# Side-chain replacements in a nanobody directed at FlgN

The nanobody covers a helical surface of the FlgN protein from *Candidatus* Kryptonia, where leucines and isoleucines lie among charged and polar residues. All structures and effects on binding described here are computed predictions, not laboratory measurements.

Target sequence: MESAKAKELLLEFKDKLKLFKSIAKEKQTAIIEFDHDRLEDIIGQEELLLEEISELEKKFISDFGRNNLKTLIEDNVELKMLRTDLEREIEEIKKLSAENKYLISHSLVFVRKLIELYGGENKINVKV

Starting nanobody: EVQLVESGGGLVQAGGSLRLSCVASGIDIGKSIQAWYRQPPGNERDWVATIGGKGHLLADSVKGRFTVSRDNAKNTLYLQMNSLEPEDTATYYCWDSSSNIWGQGTLVTVSS

Folding the sequences together gives this model.
């Protein structure tokens, strides 16, 4: 059934997004602790998971098309609940990502202040 | 057909250790992310660990006590659990990201 296939794919999205959220929380800890090796591991896992999410989105569009999927979800209470869950997960991920970007930016400002205090030449190469 | 089968759960006293295994078939675990989750009685599934890419991650609640590993030749994922506490009591599940397949779970009970 078309609705059962859509449910399966939405549940897969939800599982991948929940893992991504867990990884984003671990990323925040790694940034705060200046744990570069852990951050590198996290980034590697993020890249793999984002690739899988991208492929899943392509499968959604290929299997259903945009207009048919919208109609299918609107006519099915269970699919509407799953869409709401996905929207919540995406919003939480956006918040964590913005917090992580803010923390990284402030770490760079701190490094720049240290450079200014010592009056040195431009000798620090900061990678992000 | 993709399958994940957990084993190694059981009853253990607080402070004890268990090693969980998750045998995969129908996929190459070396090409994706695997995760361990646990579901305490009456609660939601909680993330415990991931392995994949070039490393592994552990949730803060288990860091220093648990380790995650995999053996690609045996297509098997492991969770070594040390210094177990009663709050570690849960059904433990393995999951594979590429297939989105869950194992059936293995029960771990930690008595005080």

Numbering is sequential along each chain, without an antibody scheme. The starting nanobody is the current lead until a design surpasses it, and only then are replacements carried forward.

## 1. G52L + G55V + L58Y + S98R

Introduced into this binder, G52L + G55V + L58Y + S98R is predicted to be neutral. The CDR2 glycines lose their backbone hydrogen bonds to target Gln45, while Leu52 meets target Ile23 and Gln45, and Val55 target Arg38. Arg98 forms salt bridges with target Glu51 and Glu55. The binder shifts, however, and its Trp47 loses packing, which may offset these gains.

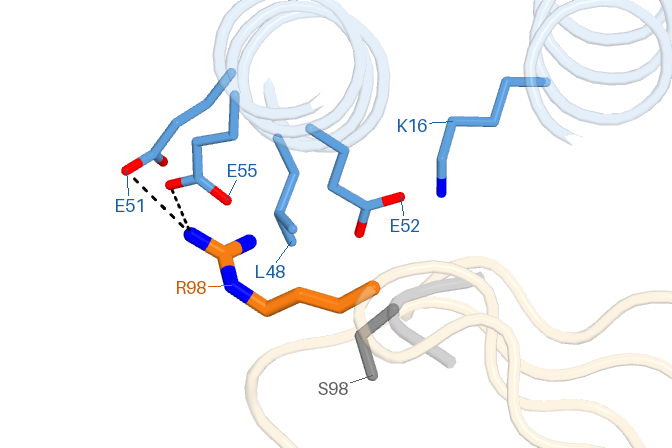
S98R, with the old side chain gray, the new one orange, and target residues including Glu51, Glu52 and Glu55 blue. The close-ups each come from a single predicted structure, whose polar contacts are dashed; the text follows the consensus of the predictions, so the two can differ.

## 2. K54R + L58Y + S97F

I read K54R + L58Y + S97F as a large predicted loss. Phenylalanine removes the hydroxyl with which binder Ser97 bonds to target Glu52; the other positions start with only marginal contact. No reliable binding geometry emerges, so the cause remains open.

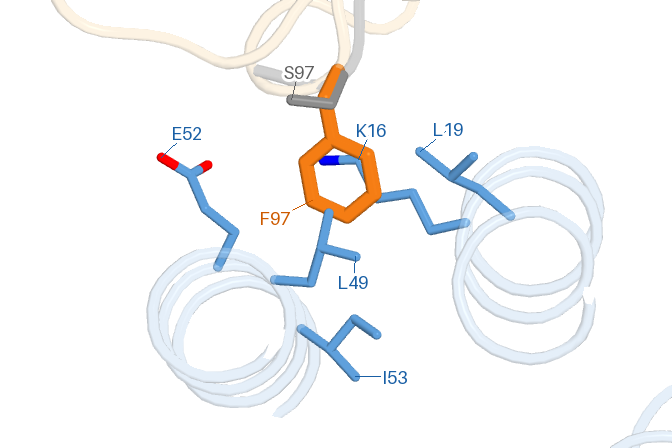
S97F with target Lys16, Leu19, Leu49 and Glu52.

## 3. T50I + G53M + L57V

For T50I + G53M + L57V, predicted binding moves sharply downward. Isoleucine cannot keep the hydrogen bond from Thr50 to target Gln45, and valine shortens Leu57, which rests against target Ile23, Ile42 and Gln45. Either could matter, but the new arrangement is uncertain.

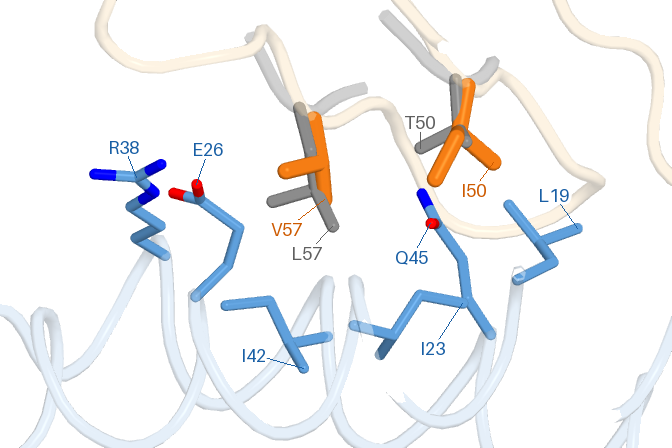
L57V and T50I with target Leu19, Ile23, Ile42 and Gln45.

## 4. G55D + S97D

G55D + S97D is expected to give a worse binder. Its placement is unreliable, but aspartate may be repelled by target Glu52, the hydrogen-bond partner of Ser97 in the current lead.

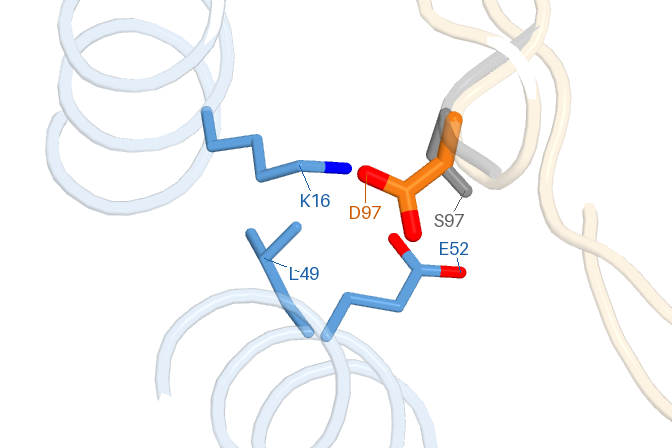
S97D laid onto the earlier pose, with target Lys16, Leu49 and Glu52.

## 5. I33F + G52Y + S97R + N100Y

In this binder, I33F + G52Y + S97R + N100Y is a major predicted setback. Every replacement enlarges a contacting residue, including Ile33, which lies against target Gln45 and Leu48. Crowding is plausible, although no dependable complex confirms it.

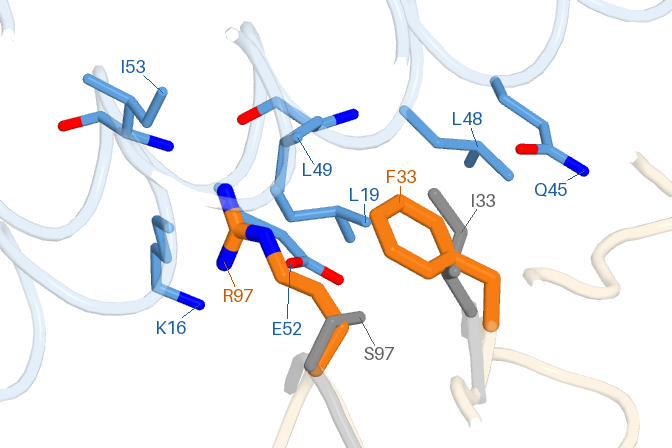
S97R and I33F laid onto the earlier pose, with target Lys16, Gln45, Leu48 and Glu52.

## 6. G52T + H56N + A59N + N100K

As I see it, G52T + H56N + A59N + N100K is a heavy loss for modelled binding. In the current lead, Gly52 and Asn100 hydrogen-bond to target Gln45 and Asp15, respectively. These bonds may be disturbed, but the variant cannot be placed with confidence.

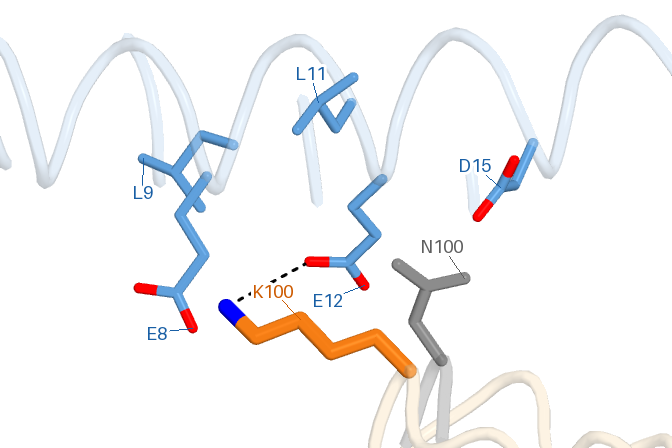
N100K with target Glu8, Glu12 and Asp15.

## 7. S32V + L57Y + L58M + N100L

With S32V + L57Y + L58M + N100L, the predicted direction is steeply downward. Leucine cannot reproduce the hydrogen bond from Asn100 to target Asp15, and tyrosine may fit poorly where binder Leu57 sits. The new contacts are unresolved.

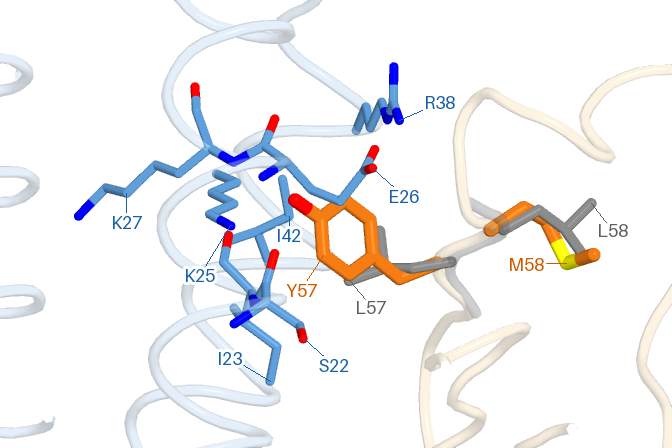
L57Y and L58M laid onto the earlier pose, with target Ile23, Glu26, Arg38 and Ile42.

## 8. I33W + K54R + L57Y + S98R

I33W + K54R + L57Y + S98R is computed to bind far worse. Aromatic rings replace binder Ile33 and Leu57, both in contact with target Gln45. They may be too bulky, though no trustworthy geometry is available to test this.

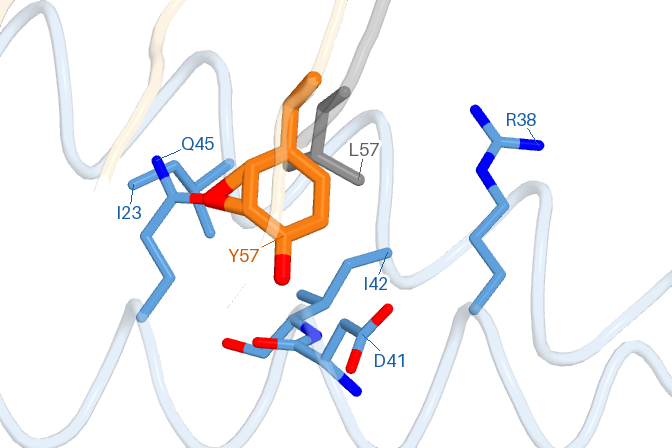
L57Y with target Ile23, Ile42 and Gln45.

## 9. G30S + G52L + G55V + S98K

Introduced together, G30S + G52L + G55V + S98K improves predicted binding and becomes the current lead. As the binder shifts, Leu52 settles against target Ile23 and Gln45, Val55 against target Arg38, and Lys98 against target Glu52. Binder Gly53 takes over backbone hydrogen bonding to target Gln45, while Ser30 makes no lasting contact. Design 1 shares Leu52 and Val55, so their packing alone does not explain the gain.

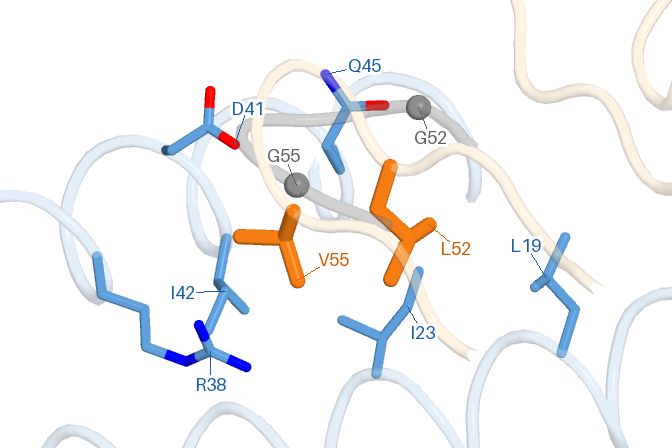
G52L and G55V with target Ile23, Arg38 and Gln45, the old binder laid onto the new pose.

## 10. Q34I + H56Y + S97F

I take Q34I + H56Y + S97F as a predicted gain, and it becomes the current lead. In CDR3, Phe97 keeps the backbone bond to target Lys16 and trades serine's bond to Glu52 for packing against target Lys16, Leu19, Leu49 and Glu52. The pose shifts, and framework Tyr37 and Glu44 engage target Asp15 and Lys14, respectively.

Covering the leucines is a plausible cause, since Ile34 has no stable contact and Tyr56 only grazes target Arg38. Yet S97F also appears in design 2, so any benefit seems to depend on context.

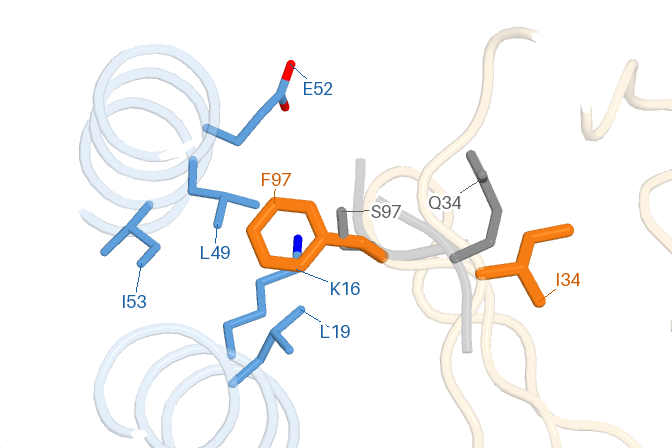
S97F and Q34I with target Lys16, Leu19, Leu49 and Glu52.

## 11. G53E + L58R + F97W + K98R

For G53E + L58R + F97W + K98R, predicted binding falls sharply. The binder adopts a different pose, in which Trp97 touches target Lys18 and Leu19 but no longer Leu49. Arg98 pairs with target Glu8 and Asp15 instead of Glu52. Glu53 pairs with target Lys16 but approaches the like-charged Glu52. The new salt bridges apparently cannot compensate for the rearrangement.

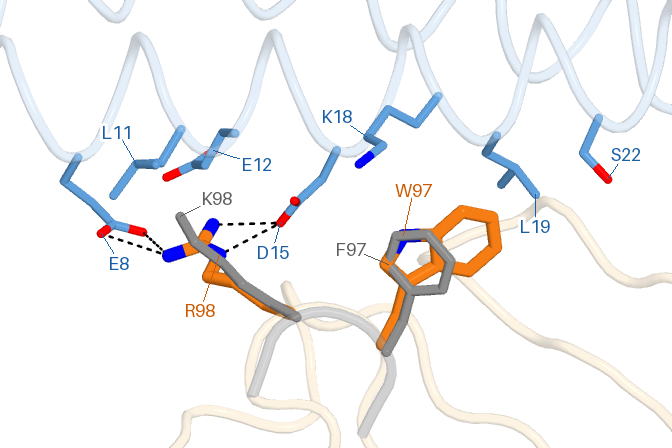
F97W and K98R with target Glu8, Asp15, Lys18 and Leu19, the old binder laid onto the new pose.

## 12. T50S + L52F + G53A + Y56K

T50S + L52F + G53A + Y56K is expected to give a much worse binder. Phe52 exchanges target Ile23 for Leu48, and Ser50 only brushes target Leu19. Framework Arg45, Trp47 and Trp102 lose their respective contacts with target Lys18, Leu19 and Asp15, suggesting that the disturbance spreads beyond CDR2.

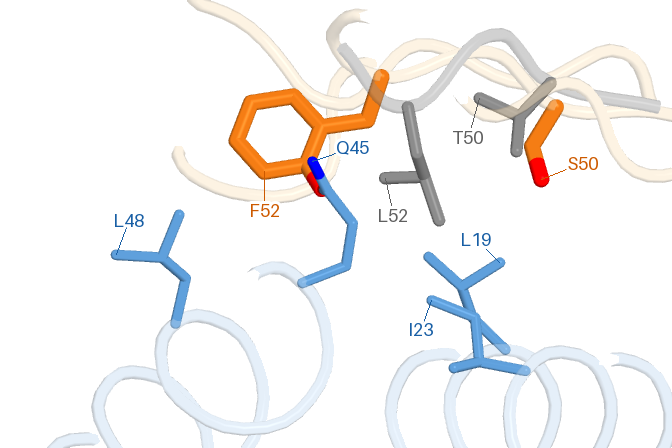
L52F and T50S with target Leu19, Ile23, Gln45 and Leu48.

## 13. K54R + S99N

Added to the current lead, K54R + S99N is a neutral change for predicted binding. Arg54 forms a salt bridge with target Asp41, which lysine scarcely reaches, while position 99 remains disengaged. The cost of shedding water from both charges may cancel the attraction.

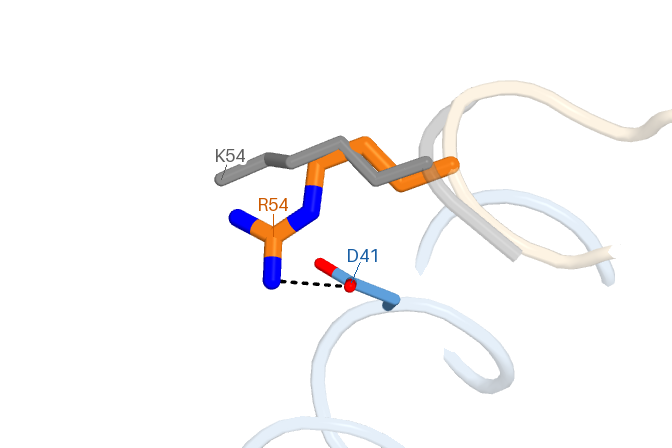
K54R with target Asp41.

## 14. T50S + K54R

I read T50S + K54R as a predicted gain, making it the current lead. Arg54 again pairs with target Asp41, and the smaller Ser50 eases away from target Leu19. Binder Leu52 moves from target Ile23 to Leu49, while Leu57 gains target Ser22 and Ile23. This repacking may explain the gain, although designs 12 and 13 show that neither replacement guarantees one.

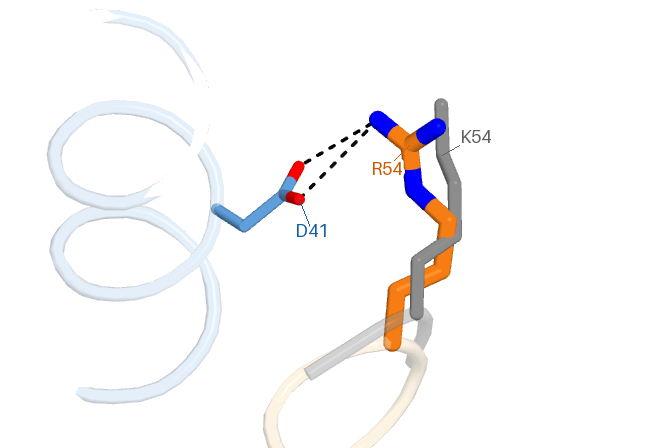
K54R with target Asp41.

## 15. I33E + Y56W + W95H + F97Y

With I33E + Y56W + W95H + F97Y, modelled binding drops steeply. In an altered pose, His95 loses tryptophan's contacts with target Asp15, Lys16 and Leu19, Tyr97 leaves both target leucines, and Trp56 lacks the backbone bond to target Arg38. Glu33 pairs with target Lys16 but sits near Glu52. Lost hydrophobic packing probably contributes.

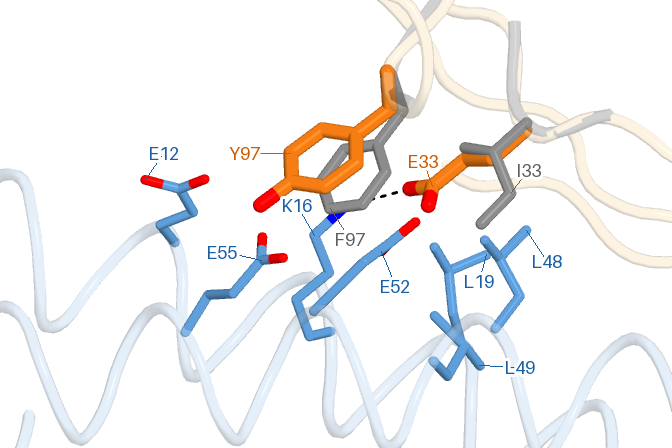
F97Y and I33E with target Lys16, Leu19, Leu49 and Glu52, the old binder laid onto the new pose.

## 16. S50T + L57V + F97S

S50T + L57V + F97S is predicted to give a far worse binder. Thr50 regains packing against target Leu19, but Val57 loses target Ser22 and Ile23. Ser97 hydrogen-bonds to target Lys16 and Glu52 while giving up the leucines. These polar contacts appear insufficient to repay the packing lost at both positions.

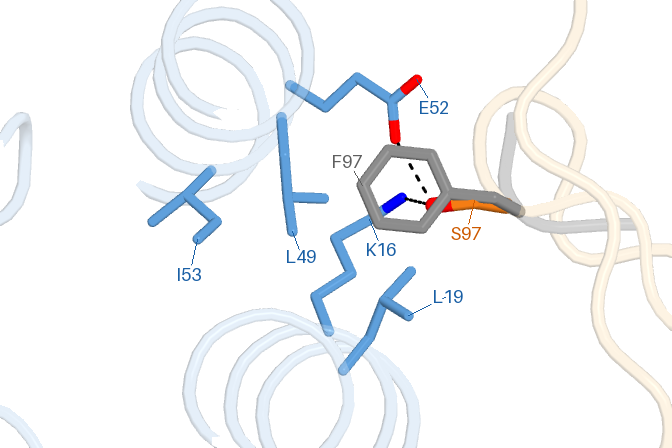
F97S with target Lys16, Leu19, Leu49 and Glu52.

## Sequence and interface

Design 14 is the best overall, predicted to bind far better than the starting nanobody, with a moderately confident interface. It carries G30S + Q34I + T50S + G52L + K54R + G55V + H56Y + S97F + S98K.

Final sequence: EVQLVESGGGLVQAGGSLRLSCVASGIDISKSIIAWYRQPPGNERDWVASILGRVYLLADSVKGRFTVSRDNAKNTLYLQMNSLEPEDTATYYCWDFKSNIWGQGTLVTVSS

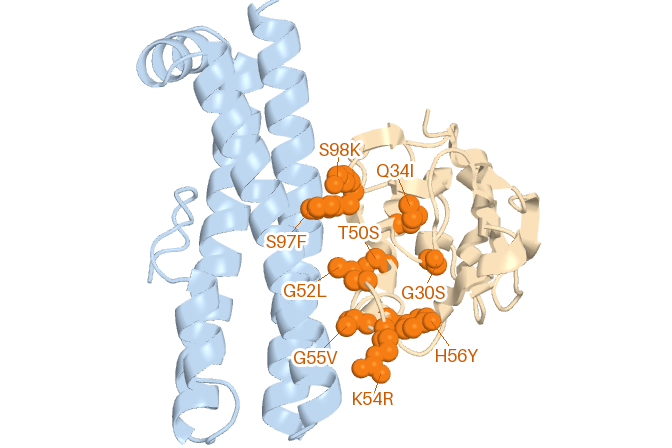
The whole final complex, with the target pale blue, the binder pale orange and side chains that differ from the start as orange spheres.

The predictions favor hydrophobic coverage of target Leu19, Ile23, Ile42 and Leu49. The binder supplies it through aromatic Trp47, Trp95 and Phe97 and aliphatic Ile33, Leu52, Val55 and Leu57, with a small serine at position 50. Complementary charges accompany this packing: binder Arg54 and Lys98 pair with target Asp41 and Glu52, and framework Glu44, Arg45 and Asp46 with target Lys14, Asp15 and Lys18.

Because replacements always come in groups, the cautions are inferences. The predictions disfavor aromatic rings at binder positions 33, 52 and 57, a shorter side chain at 57, and acidic residues near target Glu52. They favor retaining binder Trp95, Asn100 and, once it is seated, Phe97, and they give no support to trading this packing for additional salt bridges.